Scientist: The target is prebacteriocin from Leuconostoc.

Target sequence: MTSEQKVEQMLDDMSVAFSDSDIKASPELRDIIFNYAKELDSKRDYHLIASKLVKRFVMYYWETNKELPPAAIRLHNQVKPYATRYDGIAISTMLLPTWF

Starting binder: SREAKRQTKLAVRNFLFLQFVRTALAIEKIGRERGLSDEEIQELLAKLKAAFDETLSKALKAVNAFFGGDDDD

The two are predicted to dock like this:
Amino acid sequence: MTSEQKVEQMLDDMSVAFSDSDIKASPELRDIIFNYAKELDSKRDYHLIASKLVKRFVMYYWETNKELPPAAIRLHNQVKPYATRYDGIAISTMLLPTWF
Amino acid sequence: SREAKRQTKLAVRNFLFLQFVRTALAIEKIGRERGLSDEEIQELLAKLKAAFDETLSKALKAVNAFFGGDDDD
């Protein structure tokens, strides 16, 4: 896939999460997805945005005592391959063991 | 076909979400240029978000009607 195809795929994945009923009931998660979608469309740097999104969802998971809805977990897993090795894989492995 | 229906719904959702994101960026840019406060811009974005939810709901219902409503989504 080209870089532009990856940006489009990530925006498509974010659109599905943004319209999910559990996400719609969570204003903070909606804002996280919304703000990173704006940054992704503006900057087109899918590695950067994937890394930020993964980190922010991990932070949200621990802040809310593990209340990350399935749609947010799916989005995290969809963008995780695009995250940088340092930011995405290592951090997710260390911080989210209960997602298994 | 069921597959054509699903792909149409996905395409509609993706297109509307992209238009929503780009409209939101434009509102922020123009609002700041016109001297709107952060609070005024956030109110406009909240209205845009509500409009997106309503528009997407209506568009997906129209796709269902066009394909005869064989599946619920």
């Amino acid at each position: 896939m080209t870089s532009e195809q990856k940006v489009e795929q990530m925006l498509d994945d974010m659109s599905v999460a943004f319209s999910d009923s559990d996400i719609k009931a969570s204003p903070e998660l909606r804002d996280i997805i919304f703000n990173y979608a704006k940054e992704l469309d503006s900057k087109r740097d899918y590695h950067l945005i994937a890394s930020k999104l993964v980190k922010r969802f991990v932070m949200y998971y621990w802040e809310t005592n593990k209340e990350l809805p399935p749609a947010a977990i799916r989005l995290h897993n969809q963008v995780k391959p695009y995250a940088t090795r340092y930011d995405g894989i290592a951090i997710s492995t260390m911080l989210l063991p209960t997602w298994f | 076909s069921r597959e054509a229906k699903r792909q149409t719904k996905l395409a509609v959702r993706n297109f509307l979400f992209l238009q929503f994101v780009r409209t939101a960026l434009a509102i922020e840019k123009i609002g700041r240029e016109r001297g709107l406060s952060d609070e005024e811009i956030q109110e406009l974005l909240a209205k845009l978000k509500a409009a997106f939810d309503e528009t997407l709901s209506k568009a997906l219902k129209a796709v269902n009607a066009f394909f005869g409503g064989d599946d619920d989504d």

The structures and changes in binding discussed here all come from computation, not measurement.

For the first round, which label fits p.Arg22His in the binder: beneficial, detrimental or neutral?

Colleague: Detrimental, and strongly so, in the prediction. Arg22, on the binder's first helix, lies against the target's Asp41 and forms a salt bridge with it, although the target's positive Arg44 is close by. Histidine keeps only a hydrogen bond to Asp41. Being shorter and mostly uncharged, it probably cannot replace that charge pairing. The starting design remains the parent sequence.

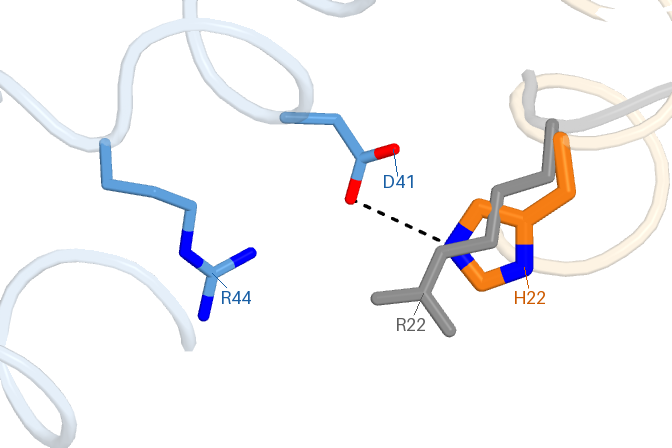
The binder's p.Arg22His beside target Asp41 and Arg44, with the old side chain gray, the new one orange and target residues blue. These views use one predicted model apiece and draw its polar contacts as dashes; the description keeps to bonds found in a majority of the models.

Scientist: Should I expect p.Leu10Tyr together with p.Lys49Phe to boost binding?

Colleague: No, expect a steep decline. In the parent sequence, Leu10 only grazes the target's Val16, while Lys49, on the second helix, rests on the target's Phe18 and pairs with its Asp31. The variant cannot be placed reliably on the target, so I can't describe new contacts or say which aromatic ring is responsible. Neither edit stays.

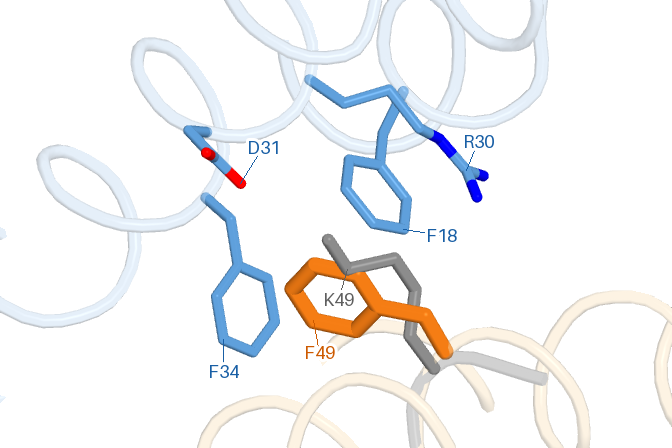
The p.Lys49Phe edit near target Phe18, Arg30, Asp31 and Phe34.

Scientist: Would p.Leu18Arg with p.Val21Leu help or hurt the interaction?

Colleague: The pair is predicted to help. The binder's Leu18 hardly reaches the target's Leu11 and Asp41. Arginine lies along Leu11, forms salt bridges with the target's Glu8 and Asp12, and hydrogen-bonds to the Glu8 backbone. Leu21 keeps valine's contacts with the target's Ala37 and Lys38 and also reaches Phe34. Some packing by the binder's Arg22 and Glu28 is lost. Better charge matching and fuller packing could both contribute, and both edits enter the parent sequence.

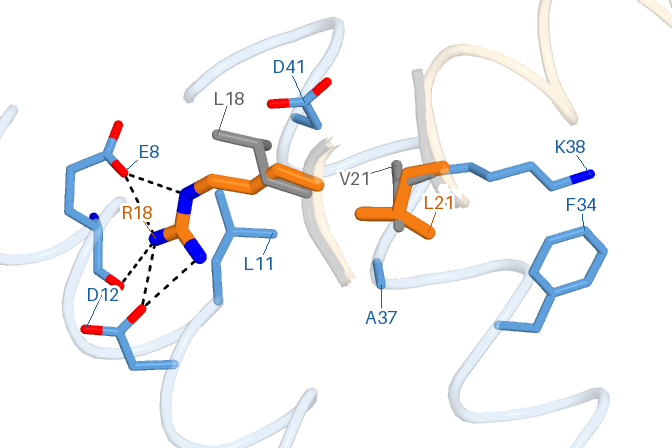
The p.Leu18Arg and p.Val21Leu edits with target Glu8, Leu11, Asp12, Phe34, Ala37 and Lys38.

Scientist: How would you label p.Arg13Tyr?

Colleague: As heavily detrimental to predicted binding. The binder's Arg13 stretches across the target's Ser15 and Val16 and hydrogen-bonds to Ser19. Tyrosine merely brushes the two serines. A stiff ring seems a poor substitute for a flexible chain that can follow the surface and donate a hydrogen bond at its tip. Arg13 stays.

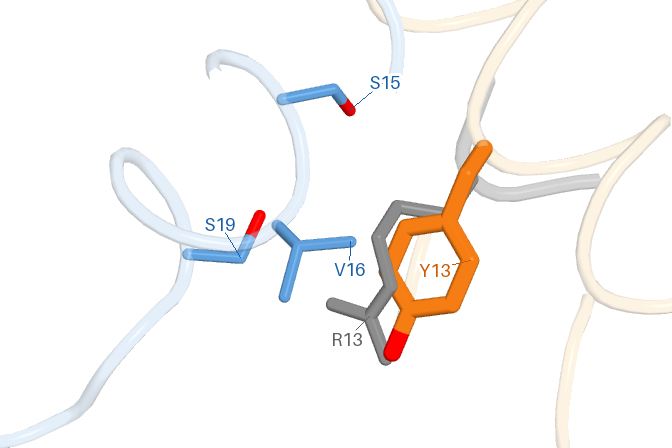
The p.Arg13Tyr edit beside target Ser15, Val16 and Ser19.

Scientist: Is p.Lys49Ile likely to strengthen binding?

Colleague: Yes, a boost is likely. In the current parent sequence, Lys49 offers a salt bridge to the target's Asp31. Isoleucine gives that up and settles against the target's Phe18 and Phe34. Covering those rings with a compact hydrophobic side chain appears to be worth more than the charge pair. Phenylalanine here came with another edit, so its own effect remains unknown. Ile49 is carried forward.

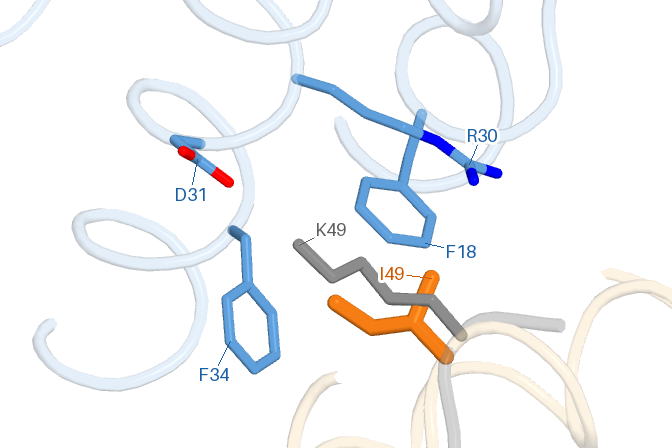
The p.Lys49Ile edit among target Phe18, Arg30, Asp31 and Phe34.

Scientist: Does p.Leu21Ala help or hurt?

Colleague: It hurts the modelled interaction badly. The binder's Leu21 now sits against the target's Ala37 and Lys38, and alanine reaches only Lys38. Trimming the side chain to a methyl group probably leaves a gap in the interface, so the parent sequence keeps leucine.

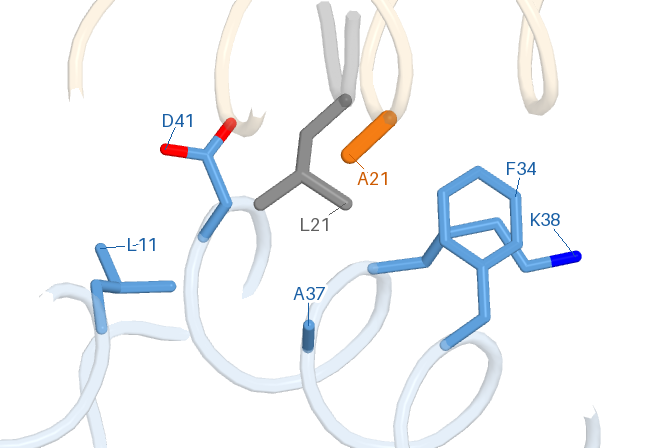
The p.Leu21Ala edit with target Phe34, Ala37, Lys38 and Asp41.

Scientist: Is the combination of p.Phe17Met and p.Asp53Gln beneficial, detrimental or neutral?

Colleague: Very detrimental, as computed. The binder's Phe17 nestles among the target's Met14, Ser15, Phe18 and Ala37, and Asp53, on the second helix, forms a salt bridge with the target's Arg30. No trustworthy arrangement emerges for the variant. Losing the ring, the negative charge or both could explain that, and both edits are dropped.

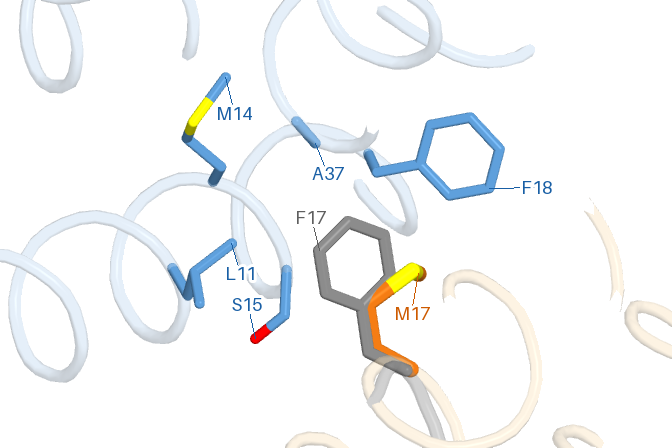
The p.Phe17Met edit, laid onto the parent sequence's pose, near target Met14, Ser15, Phe18 and Ala37.

Scientist: Should I expect a gain from p.Phe17Tyr alone?

Colleague: No, expect a sharp fall. Tyrosine adds just a hydroxyl to the ring that sits among the target's Met14, Ser15, Phe18 and Ala37, yet the binder no longer finds a convincing position. My inference is that this largely nonpolar site fits phenylalanine closely and has little room or no partner for a hydroxyl. Phe17 stays.

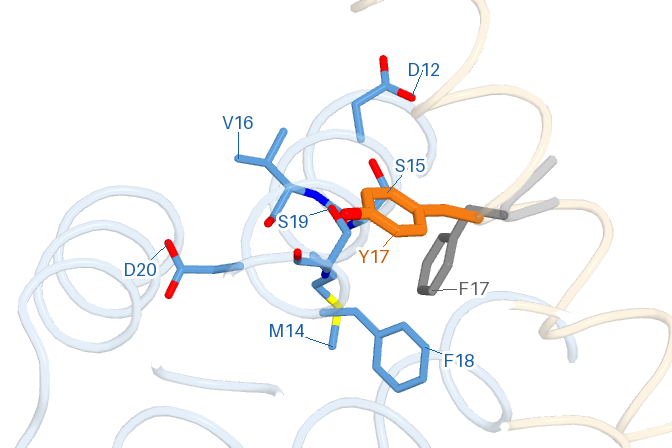
The p.Phe17Tyr edit, laid onto the parent sequence's pose, with target Met14, Ser15, Phe18 and Ser19.

Scientist: Would p.Leu21Asn plus p.Asp53Glu help or hurt?

Colleague: They are predicted to hurt a great deal. The parent sequence has Leu21 against the target's Ala37 and Lys38, and Asp53 paired with its Arg30; the variant's placement is too uncertain to read. A polar amide replacing leucine is a plausible cause, given the result with alanine, but the longer acid at 53 could also matter. Neither is kept.

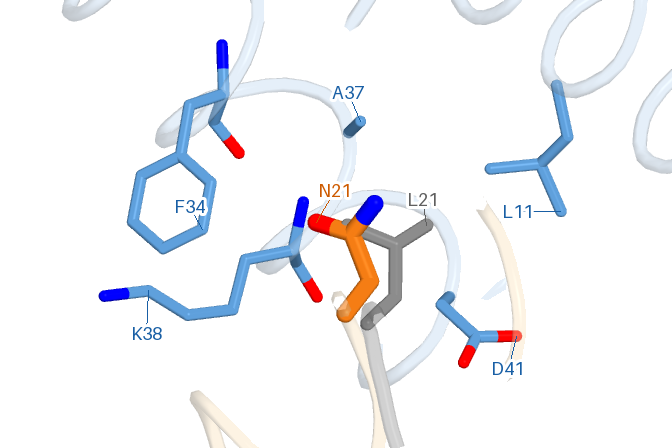
The p.Leu21Asn edit beside target Phe34, Ala37, Lys38 and Asp41.

Scientist: Which label goes with p.Leu25Ala?

Colleague: Neutral, by the prediction. The binder's Leu25 leans on the target's Lys38 and Ser42, whereas alanine makes only faint contact with Lys38. Leucine's packing apparently adds little here, unlike at position 21, one helical turn away. The parent sequence is unchanged.

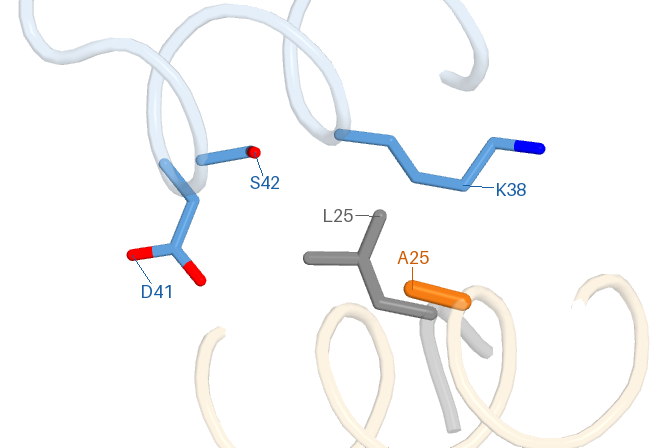
The p.Leu25Ala edit near target Lys38, Asp41 and Ser42.

Scientist: Might p.Arg13Ile with p.Phe17Tyr boost binding?

Colleague: No, a major decline is expected. The edits replace the binder's Arg13, which meets the target's Ser15, Val16 and Ser19, and Phe17, which meets its Met14, Ser15, Phe18 and Ala37. The resulting complex is unresolved. Tyr17 does that alone, so we learn only that isoleucine fails to rescue it. Both are set aside.

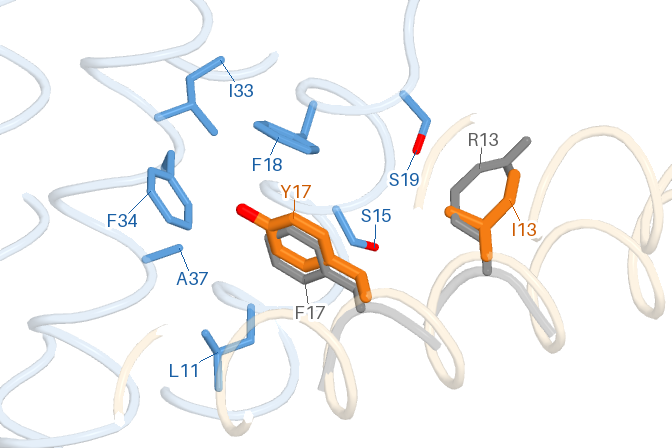
The p.Arg13Ile and p.Phe17Tyr edits with target Ser15, Phe18, Ser19, Phe34 and Ala37.

Scientist: And p.Phe20Trp with p.Glu28Tyr: help or hurt?

Colleague: Hurt, in the model, though less severely. The binder's Phe20 contacts the target's Phe18 and Phe34, but tryptophan just skims Phe34. Glu28 touches and forms a salt bridge with the target's Lys38, while tyrosine finds no lasting partner. The binder's Arg13 also loses contact with target Val16, and its Leu45 with target Phe34. The bulkier residues may unsettle the fit, although their effects can't be separated. Neither goes forward.

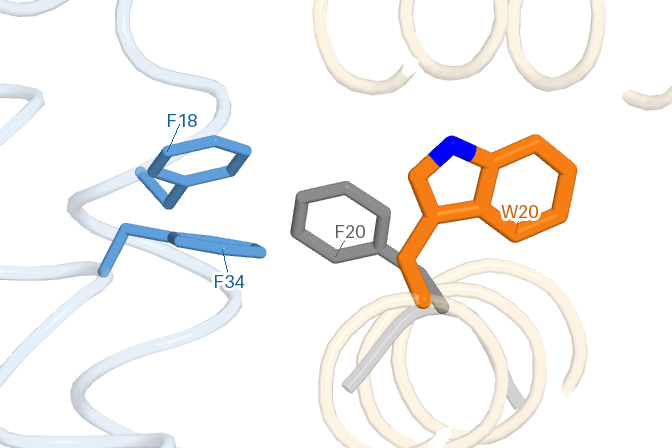
The p.Phe20Trp edit beside target Phe18 and Phe34.

Scientist: What label would you give p.Leu25Gln with p.Phe52Tyr?

Colleague: Neutral, with predicted binding about level. Gln25 trades leucine's contacts with the target's Lys38 and Ser42 for a hydrogen bond to Asp41. Tyr52 rests on the target's Phe18, as phenylalanine does. The binder's Arg13 swaps packing against target Ser15 for a backbone hydrogen bond, and its Phe20 loses contact with target Phe18 and Phe34. Gains and losses may cancel, and the parent sequence stands.

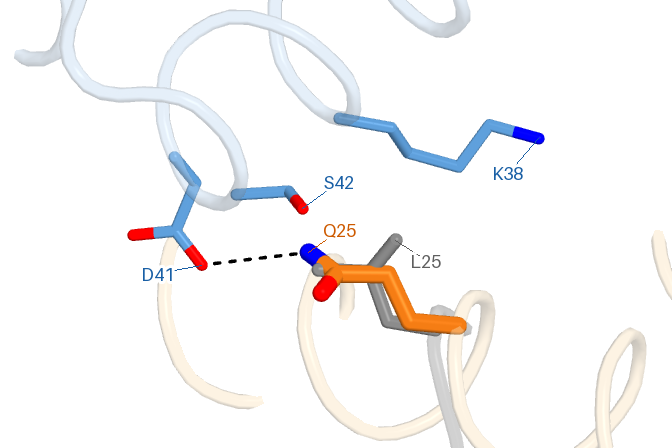
The p.Leu25Gln edit with target Lys38, Asp41 and Ser42.

Scientist: Should I expect better binding from p.Phe17Met with p.Leu25Phe?

Colleague: No, expect a large drop. Phe17 ordinarily fills the site around the target's Met14 and Phe18, and Leu25 lies on its Lys38 and Ser42, but this variant has no dependable docking position. I suspect Met17, since every variant lacking Phe17 fares this way, though Phe25 isn't cleared. Both are discarded.

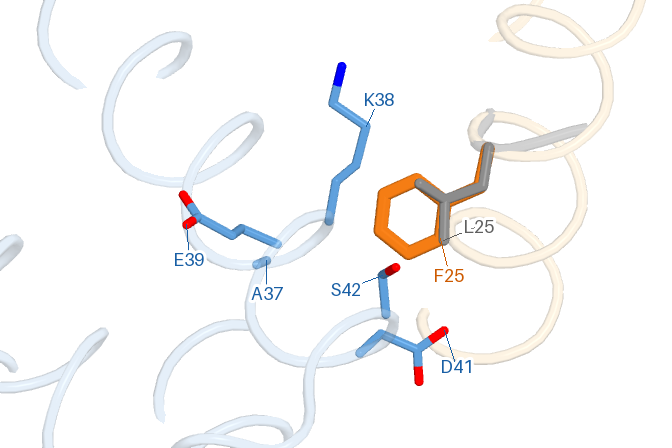
The p.Leu25Phe edit, laid onto the parent sequence's pose, near target Lys38, Asp41 and Ser42.

Scientist: Would p.Asn14Asp and p.Glu28Asp together help or hurt?

Colleague: They should hurt considerably, according to the prediction. The binder's Asn14 touches the target's Asp12 and hydrogen-bonds to it and to Ser15. Aspartate holds no stable contact, perhaps because Asp12 repels it. Asp28 keeps the salt bridge to the target's Lys38 but packs against Phe34 instead. The binder's Arg13 loses its packing on target Ser15 and its bond to Ser19, and its Phe20 leaves target Phe34. Either edit could contribute, and neither is retained.

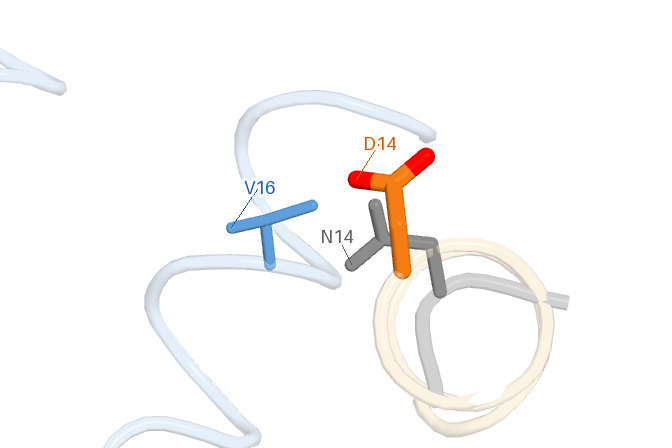
The p.Asn14Asp edit, with the old binder laid onto the new pose, near target Val16.

Scientist: How would you label p.Asn14His with p.Leu25Arg?

Colleague: Beneficial, as predicted. His14 keeps a hydrogen bond to the target's Asp12, though it loses asparagine's packing there and its bond to Ser15. Arg25 preserves leucine's contacts with the target's Lys38 and Ser42 and adds a salt bridge to Asp41. The binder's Arg13 also gains a hydrogen bond to the backbone of target Ser15. The added charge pair is an appealing explanation, but neither edit appears alone. Both join the parent sequence.

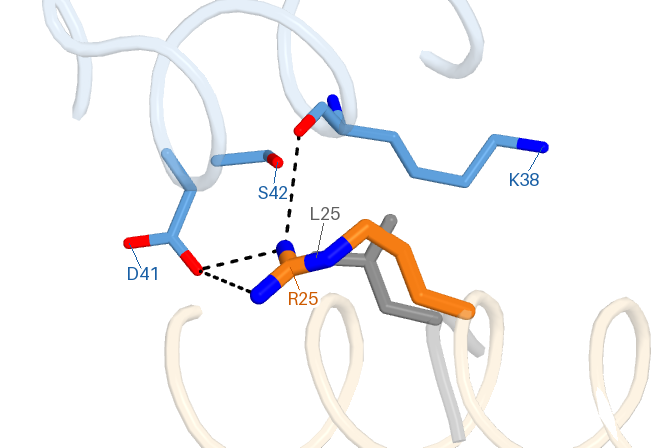
The p.Leu25Arg edit beside target Lys38, Asp41 and Ser42.

Scientist: Which design comes out best overall?

Colleague: That one, carrying p.Asn14His, p.Leu18Arg, p.Val21Leu, p.Leu25Arg and p.Lys49Ile. It is predicted to bind far better than the starting design, with a confidently modelled interface.

Final binder: SREAKRQTKLAVRHFLFRQFLRTARAIEKIGRERGLSDEEIQELLAKLIAAFDETLSKALKAVNAFFGGDDDD

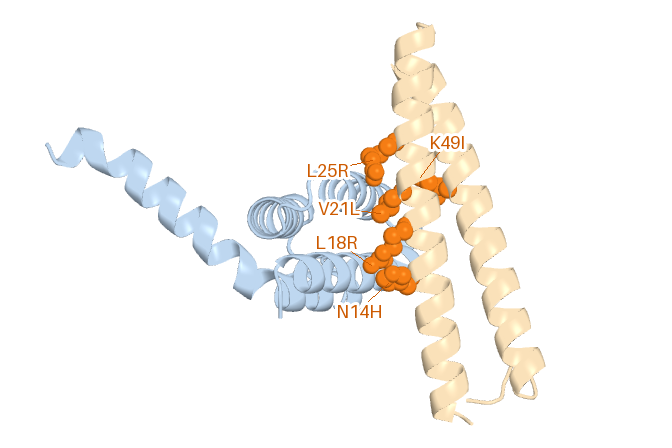
The whole final complex, with the target pale blue, the binder pale orange and side chains that differ from the start as orange spheres.

Scientist: So what does this target want from a binder?

Colleague: The predictions favor a hydrophobic center bordered by matched charges. On the binder, that means phenylalanine at 17 for the site around target Met14, Phe18 and Ala37, and leucine at 21 against target Ala37 and Lys38. The binder's Phe20, Ala24, Leu45, Ile49 and Phe52 cover the target's Phe18 and Phe34 between them.

Around that center, they favor arginine at 13 for target Ser15 and Ser19, at 18 for target Glu8 and Asp12, and at 22 and 25 for target Asp41. The binder's His14 hydrogen-bonds to target Asp12, while its Glu28 and Asp53 pair with target Lys38 and Arg30. Support for the choices at 14, 18, 20, 25, 28 and 53 comes from paired edits, so it is less certain.

The clearest things to avoid are tyrosine at 13 or 17, alanine at 21 and histidine at 22. Methionine at 17, asparagine at 21, tryptophan at 20 and an acid at 14 are also suspect, though each appears only alongside another edit.